Engineer: Which surface of the target, the stress responsive A/B barrel domain from Bauldia, does this antibody Fv cover?

Target: MHTHTVFFWLKDDVDESGSEAFWKGLDLLTREPHVRDRRIGKPAATSRDVVDSTYACAIVLRFDDLSDHDAYQVSDEHQAFLDACLGMISRVQVYDVAETD

Starting Fv: VH: QVQLLESGAVLARPGTSVKISCKASGFIIIFYVFHWVKQRPGQGLEWIGGNLPILGIKMYDPKFQGRVTITADTSTSTVFMELSSLRSEDTAVYYCARRYAGSLGYWGQGTLVTVSS VL: DIQMTQSPSSLSASVGDRVTITCKASQDIYDRLSWYQQKPEKAPKSLIYYADFLQDGVPSRFSGSGSGTDYTLTISSLQPEDFATYYCLQSLDLPRTFGGGTKVEIK

Structure prediction before any mutation:
Amino acid sequence: MHTHTVFFWLKDDVDESGSEAFWKGLDLLTREPHVRDRRIGKPAATSRDVVDSTYACAIVLRFDDLSDHDAYQVSDEHQAFLDACLGMISRVQVYDVAETD
Amino acid sequence: QVQLLESGAVLARPGTSVKISCKASGFIIIFYVFHWVKQRPGQGLEWIGGNLPILGIKMYDPKFQGRVTITADTSTSTVFMELSSLRSEDTAVYYCARRYAGSLGYWGQGTLVTVSS
Amino acid sequence: DIQMTQSPSSLSASVGDRVTITCKASQDIYDRLSWYQQKPEKAPKSLIYYADFLQDGVPSRFSGSGSGTDYTLTISSLQPEDFATYYCLQSLDLPRTFGGGTKVEIK
Repeated sequence: MHTHTVFFWLKDDVDESGSEAFWKGLDLLTREPHVRDRRIGKPAATSRDVVDSTYACAIVLRFDDLSDHDAYQVSDEHQAFLDACLGMISRVQVYDVAETD
Repeated sequence: QVQLLESGAVLARPGTSVKISCKASGFIIIFYVFHWVKQRPGQGLEWIGGNLPILGIKMYDPKFQGRVTITADTSTSTVFMELSSLRSEDTAVYYCARRYAGSLGYWGQGTLVTVSS
Repeated sequence: DIQMTQSPSSLSASVGDRVTITCKASQDIYDRLSWYQQKPEKAPKSLIYYADFLQDGVPSRFSGSGSGTDYTLTISSLQPEDFATYYCLQSLDLPRTFGGGTKVEIK
């Protein structure tokens, strides 16, 4: 099992309609057929020093294996997301987790 | 506007390597998945592999058994495929291609590689 | 690997005929199927994507249909310039896999 977690920061000039388009882009992206489970959200209302709540959006995607994850990354859905949304992103942070038995 | 221009035909000896270039114009190469396709004389199309440079992803069909290396050079807007340990069955036309819509919509003109015995 | 079985391997037809070519996938590919035309000594040309969407600049006599594992390319009225070999490609899984091709010959 492979878990792919991504945090997105948006550019300062992205307004409300741009933010809505970005959320729609994430929804379409994460419906790619290899995605077994998807979680999409915003920073939770928590306030400890170790909590980074500076991102705008997060996705947590689960795949059966690394091969399915790679097929997702080169899919038409992913390319469409890059075409529509890459210009709104200022920073991306990715964590890829191989699940232990 | 979008164009893929491949390097010229190659005559190679068995056991050597060949590196084919695919120079892109009209777009920024790191944002797109590139594919390489083989076609032996009189035969069908065979997918070799591809890459998505922005993510550092490289994909290869296992049939090539680690003999293929795909790289990209953003400064020259060029994608490369290197095939090592050449054999007679590697004699083929090699195409680079890029996604457009839901298909391989842009193709290079093909590079003929001839492996002489 | 997803296997693509394309049929027929060749056919002969007259100008004006309706021609159909089929591809069968070894598993559901969720319409991630594209069709290509290749003329001798030329690069392939994309015709259809996502099973049934016509690529820019492709004549309307070409159409795609199907879902799941079974897909069809149709030429509604064959023209002399349609002499070519046709291929399907699945783009769901890695490795990408082509069908074996269908050579269309004009009588």

Analyst: A helical stretch from about Asp68 to Leu86, plus the loop carrying Pro33 and His34. Numbering runs sequentially along each chain, and binder residues are marked VH or VL. None of these antibodies has been made or assayed, so all structures and binding effects are predictions.

Engineer: What comes of VH Gly102 to Phe with VL Leu92 to Ser?

Analyst: The variant is predicted to bind worse, with no reliable pose. Serine offers less surface than VL Leu92 lays against target Pro33 and His34, while phenylalanine may crowd target Asp76. Either could be responsible.

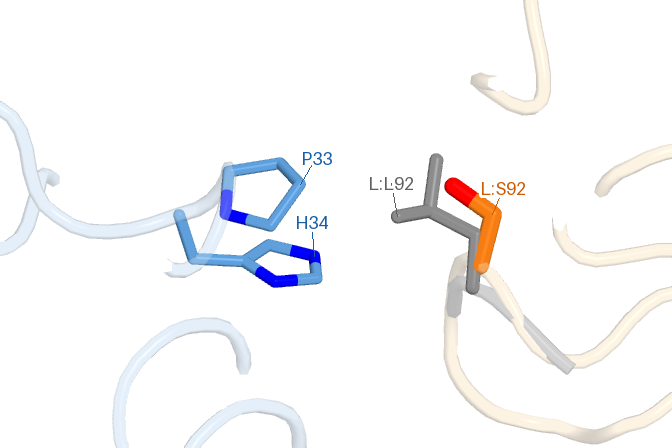
VL Leu92 to Ser, overlaid on the earlier pose by target Pro33 and His34, with the old side chain gray, the new orange and target residues blue. Throughout, dashed lines are the polar contacts of just the one model drawn; the text follows the consensus of the predictions, so the two can differ.

Engineer: And VH Pro53 to Ala?

Analyst: Predicted binding is essentially unchanged. Neither residue holds a steady target contact. VH Leu52 settles against target Val74, while VL Arg96 loses its hydrogen bond to that valine's backbone. The starting design remains the current lead.

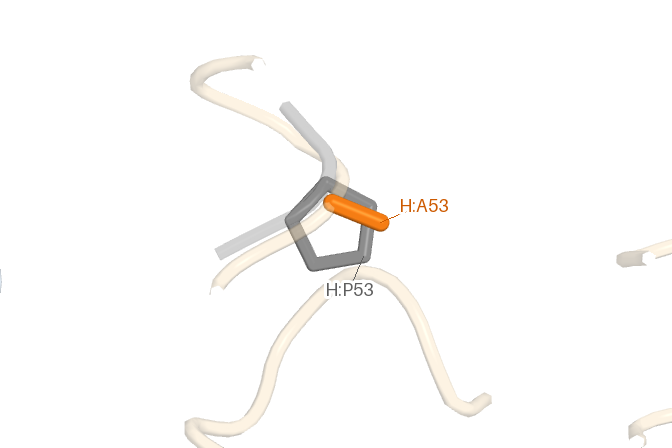
VH Pro53 to Ala, with no target residue close enough to draw.

Engineer: VH Ala101 to Ile, together with VL Leu94 to Asn?

Analyst: It is predicted to bind worse and cannot be placed confidently. VL Leu94 covers target Asp70, Ala71 and Val74, which polar asparagine may do poorly. Isoleucine also adds bulk near target Asp76.

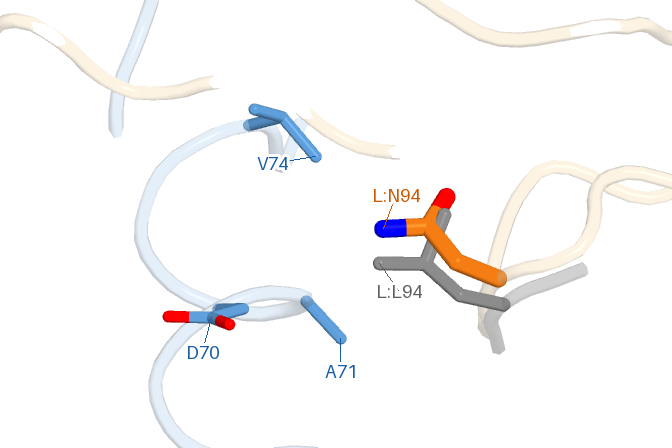
VL Leu94 to Asn, with target Asp70, Ala71 and Val74.

Engineer: What about VH Tyr32 to Ser and VH Leu52 to Thr?

Analyst: Again the prediction is worse binding, and the pose is uncertain. The tyrosine grazes target Gln79 and Asp83, the leucine Gln73 and Val74. Smaller side chains may not reach the helical surface.

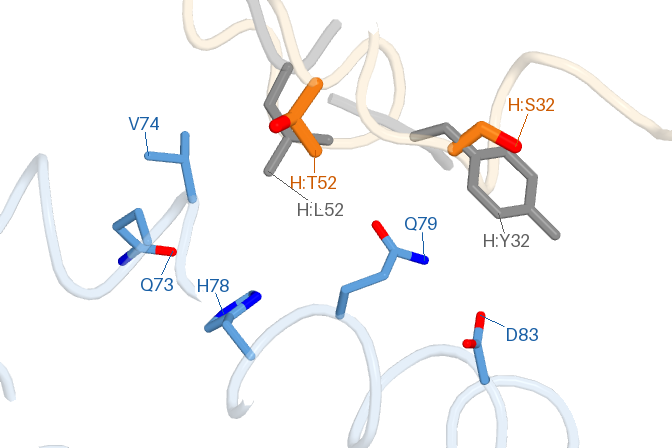
VH Tyr32 to Ser and Leu52 to Thr, with target Gln73, Val74, His78, Gln79 and Asp83.

Engineer: VH Leu52 to Phe, paired with VL Asp93 to Asn?

Analyst: This variant is predicted to bind better and becomes the current lead. The ring reaches target Val74 and Leu82, turning a glancing touch into nonpolar packing. Asparagine keeps the hydrogen bond to target His34 without a negative charge beside Asp68. Both plausibly help, though VL Tyr30 and Arg96 lose contacts.

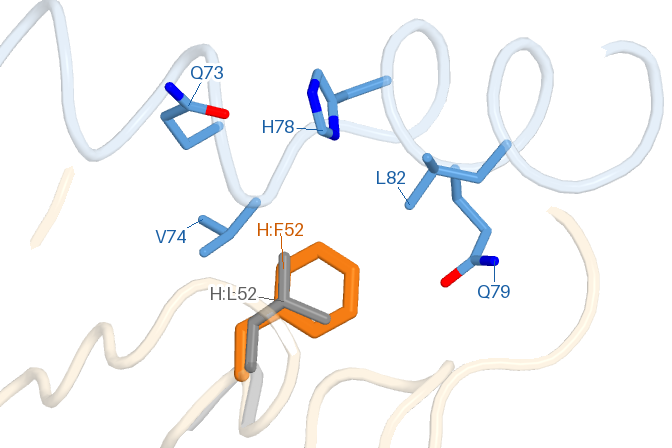
VH Leu52 to Phe, with target Gln73, Val74, His78, Gln79 and Leu82.

Engineer: How does VH Ile57 to Leu compare?

Analyst: Better predicted binding makes it the current lead. The side chain shifts from target Gln73 to Asp70. Size and polarity are alike, so leucine's different branching probably fits this spot more comfortably.

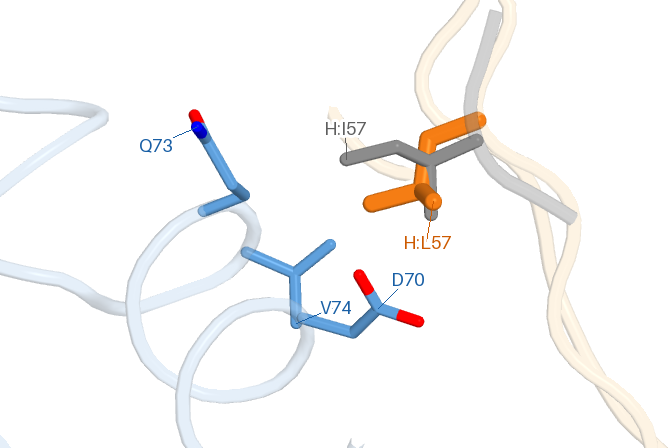
VH Ile57 to Leu, with target Asp70, Gln73 and Val74.

Engineer: Take three VH substitutions: Leu55 to Thr, Leu57 to Phe and Arg99 to Asn.

Analyst: They are predicted to bind far worse. Threonine gives up leucine's packing against target Gln73 and His78. Asparagine hydrogen-bonds to target Gln79 but forfeits the salt bridge with Asp76. The new ring touches target Asp70 and Val74, while VH Phe52 loses Val74, perhaps through competition for space.

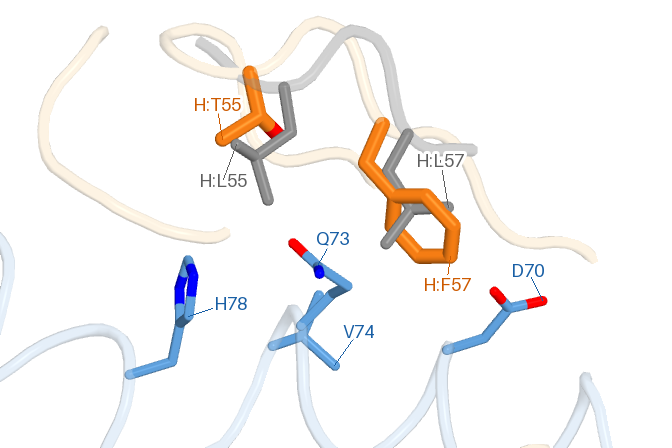
VH Leu55 to Thr and Leu57 to Phe, with target Asp70, Gln73, Val74 and His78.

Engineer: And VL Leu94 to Ser alone?

Analyst: That is predicted to bind worse. Serine loses the packing across target Asp70, Ala71 and Val74, suggesting that this patch needs a sizeable nonpolar cover. Elsewhere, VH Leu55 leaves target His78, and VL Tyr50 loses its hydrogen bond to Asp76.

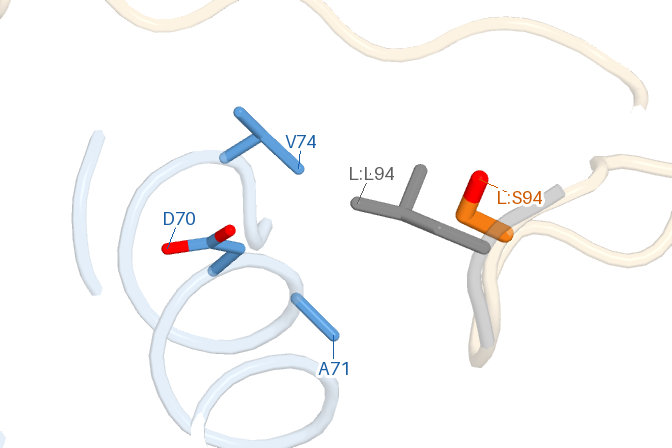
VL Leu94 to Ser, with target Asp70, Ala71 and Val74.

Engineer: VH Ile54 to Thr, VH Leu57 to Ile and VL Tyr30 to Arg?

Analyst: Predicted binding is far worse. Threonine loses a light touch on target Leu82 and Leu86, and VH Ile57 returns to Gln73, undoing an earlier gain. VH Leu55 also slips off target His78. The new arginine's packing on target Pro33 and a salt bridge from VH Arg99 to Asp83 apparently cannot compensate.

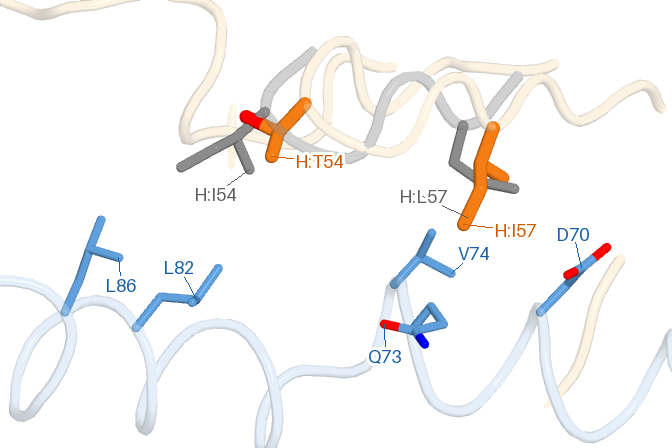
VH Ile54 to Thr and Leu57 to Ile, with target Asp70, Gln73, Val74, Leu82 and Leu86.

Engineer: What follows from VH Ile28 to Asp, VL Phe53 to Asn and VL Leu92 to Phe?

Analyst: The combination is predicted to bind better and takes over as the current lead. Only VL Phe92 steadily contacts the target, lying against Pro33 and His34 as leucine does. An aromatic face may suit those rings, but the two polar substitutions could contribute indirectly.

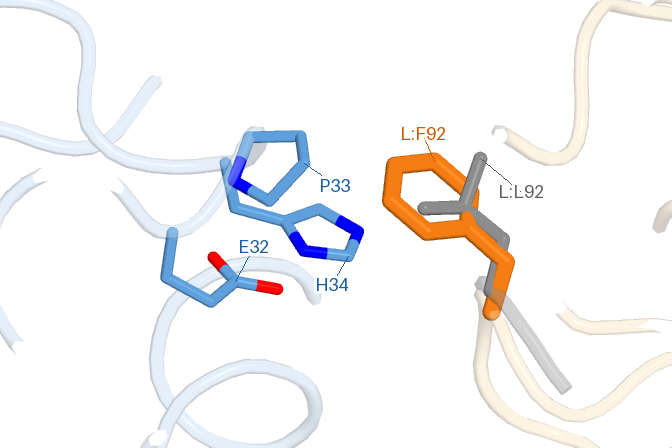
VL Leu92 to Phe, with target Glu32, Pro33 and His34.

Engineer: VH Val33 to Leu with VL Asn93 to Arg?

Analyst: This pair is predicted to bind worse. Arginine trades the hydrogen bond to target His34 for a salt bridge with Asp68, while the VL Phe92 backbone picks up His34. Leucine still meets target Val74. The contacts leave the decline unexplained.

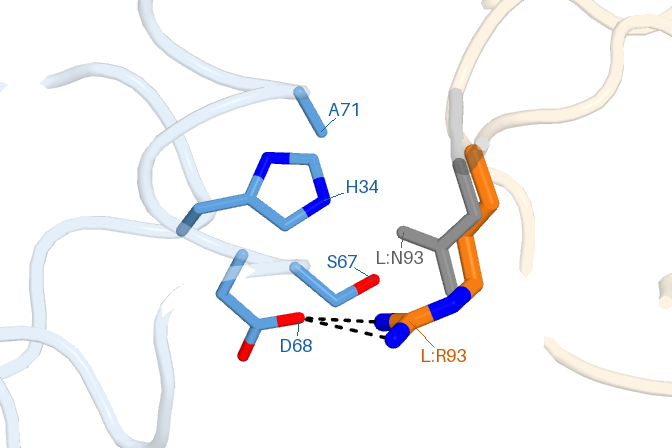
VL Asn93 to Arg, with target His34, Ser67, Asp68 and Ala71.

Engineer: And VH Val33 to Tyr with VL Tyr30 to Leu?

Analyst: Far worse binding is predicted. The new residues still meet target Val74 and Pro33 respectively, but VH Phe52 and Met59 both lose Val74. The bulky tyrosine may displace them, outweighing gains at target Asp70, Gln79 and Asp83.

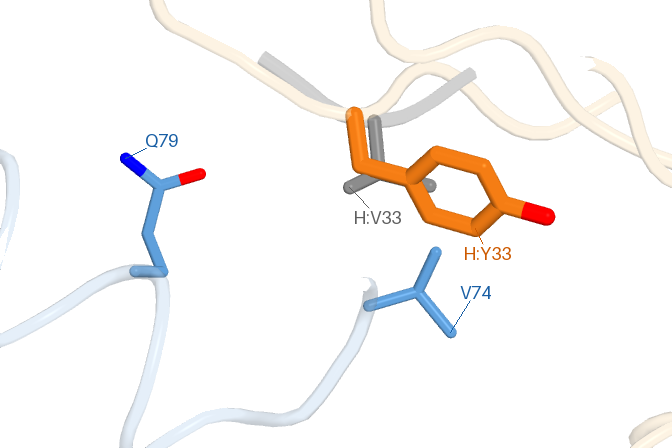
VH Val33 to Tyr, with target Val74 and Gln79.

Engineer: How about VH Ile30 to Thr and VH Tyr100 to Gly?

Analyst: The variant is predicted to bind better, so it is now the current lead. Neither original residue steadily touches the target, and the glycine only brushes Asp76. However, the VH Gly102 backbone now hydrogen-bonds to target Asp76, while VH Arg99 keeps its salt bridge but no longer packs there. Glycine may let CDR-H3 bend closer.

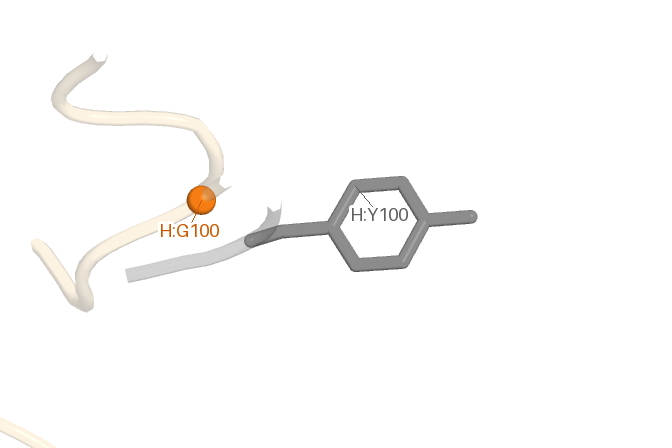
VH Tyr100 to Gly, with no target residue near enough to show.

Engineer: VH Phe52 to Leu, VH Leu57 to Tyr and VL Phe92 to Gly?

Analyst: These are predicted to bind far worse, and no dependable pose emerges. They remove the rings covering target Val74 and Leu82 and the Pro33 loop, and add bulk near Asp70. Their separate costs are unknown.

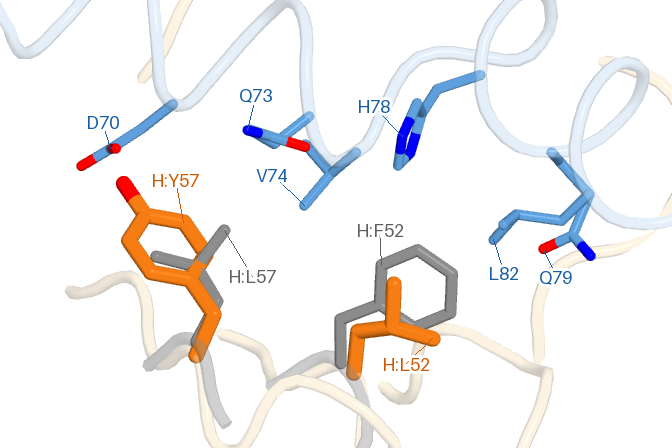
VH Phe52 to Leu and Leu57 to Tyr, overlaid on the earlier pose by target Asp70, Gln73, Val74, His78, Gln79 and Leu82.

Engineer: What about VH Phe52 to Leu with VH Lys58 to Thr?

Analyst: It is predicted to bind worse. Leucine keeps target Val74 but falls short of Leu82. That seems the likelier cause, since VH position 58 makes no steady contact either way.

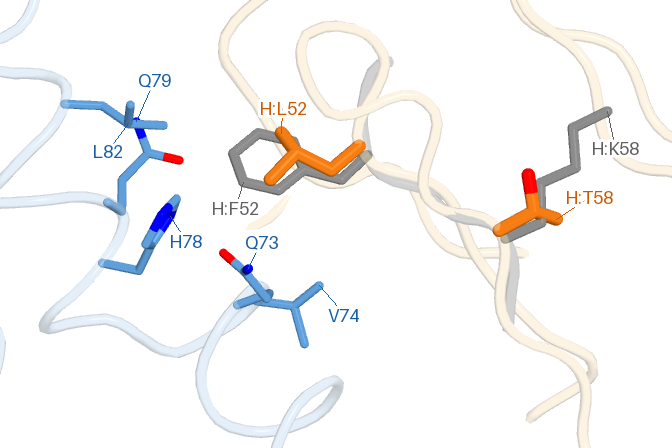
VH Phe52 to Leu and Lys58 to Thr, with target Gln73, Val74, His78, Gln79 and Leu82.

Engineer: VL Tyr50 to His and VL Arg96 to Gln?

Analyst: The prediction is worse binding. Histidine preserves tyrosine's packing and hydrogen bond at target Asp76, but glutamine loses arginine's faint touch on Val74. The VH Gly102 bond to target Asp76 also disappears, so the cost may be indirect.

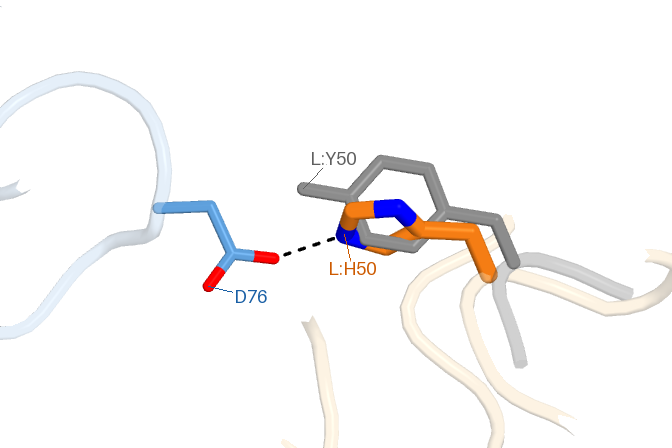
VL Tyr50 to His, with target Asp76.

Engineer: And VH Phe52 to Leu, Lys58 to Thr and Arg99 to Asn together?

Analyst: Predicted binding is about the same, and the current lead stays. Leucine only skims the target, and asparagine replaces the Asp76 salt bridge with a hydrogen bond to Gln79. VH Tyr32, Ile54 and Leu57 gain packing on target Gln79, Leu86 and Gln73 respectively. Since the first two substitutions fare worse without it, asparagine appears to compensate here.

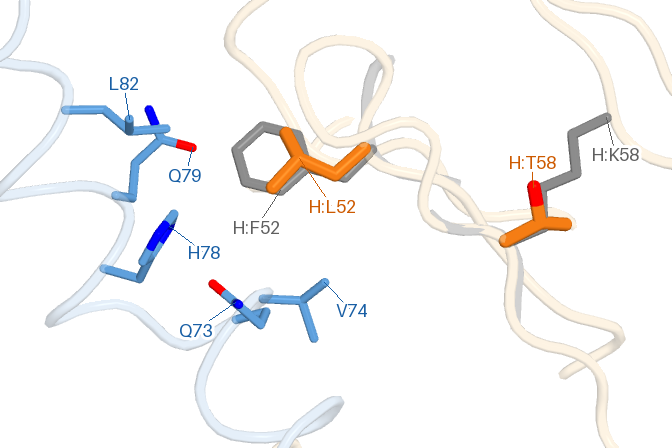
VH Phe52 to Leu and Lys58 to Thr, with target Gln73, Val74, His78, Gln79 and Leu82.

Engineer: VH Arg99 to Leu with VL Asn93 to Asp?

Analyst: This variant is predicted to bind far worse. Leucine loses target Asp76 and Gln79 and offers no polar replacement. Aspartate still bonds to target His34 but restores the negative charge beside Asp68. Both probably hurt.

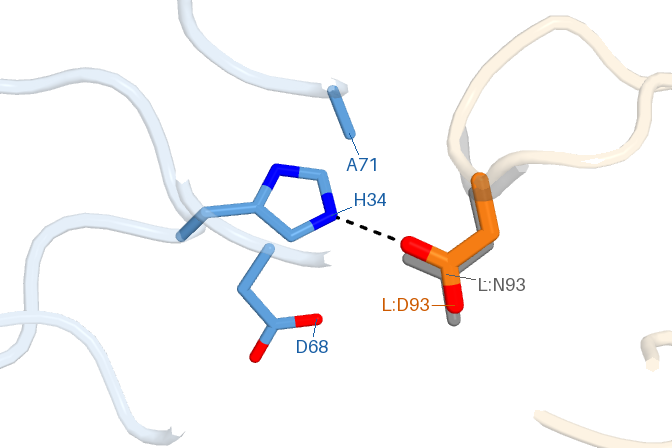
VL Asn93 to Asp, with target His34, Asp68 and Ala71.

Engineer: Which design comes out best, and what does this target want?

Analyst: The lead that adds VH Thr30 and Gly100 is predicted to bind far better than the start, with a confidently modelled interface. It also carries VH Asp28, Phe52 and Leu57, and VL Asn53, Phe92 and Asn93.

Final Fv: VH: QVQLLESGAVLARPGTSVKISCKASGFDITFYVFHWVKQRPGQGLEWIGGNFPILGLKMYDPKFQGRVTITADTSTSTVFMELSSLRSEDTAVYYCARRGAGSLGYWGQGTLVTVSS VL: DIQMTQSPSSLSASVGDRVTITCKASQDIYDRLSWYQQKPEKAPKSLIYYADNLQDGVPSRFSGSGSGTDYTLTISSLQPEDFATYYCLQSFNLPRTFGGGTKVEIK

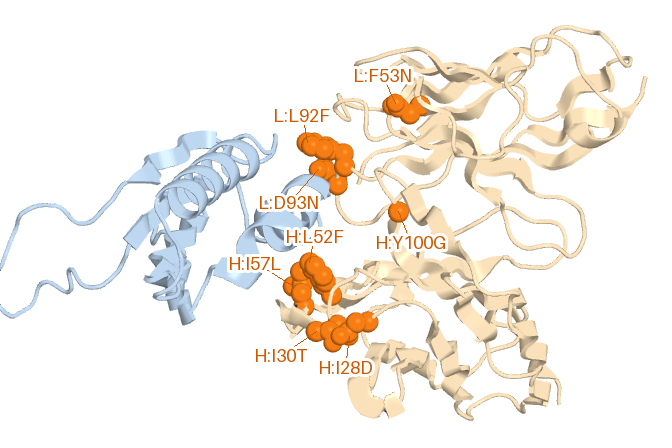
The final complex, target pale blue and binder pale orange, with side chains that differ from the start as orange spheres.

Analyst: The predictions favor nonpolar cover around target Val74, from VH Val33, Phe52 and Met59 and VL Leu94, with Phe52 also reaching Leu82. VH Leu55 covers target Gln73 and His78, VH Phe31 meets Gln79 and Leu86, and leucine beats isoleucine at VH 57. Target Pro33 and His34 suit the rings of VL Tyr30 and Phe92, with neutral VL Asn93 bonding to His34.

The acidic residues favor polar partners: VL Arg32 for target Glu77, and VL Tyr50, VH Arg99 and the VH Gly102 backbone for Asp76. Asparagine can replace VH Arg99 in one setting. The predictions argue against a small polar residue at VL 94 and, from combined substitutions only, against extra bulk at VH 33, leucine at VH 99 and a negative charge beside target Asp68.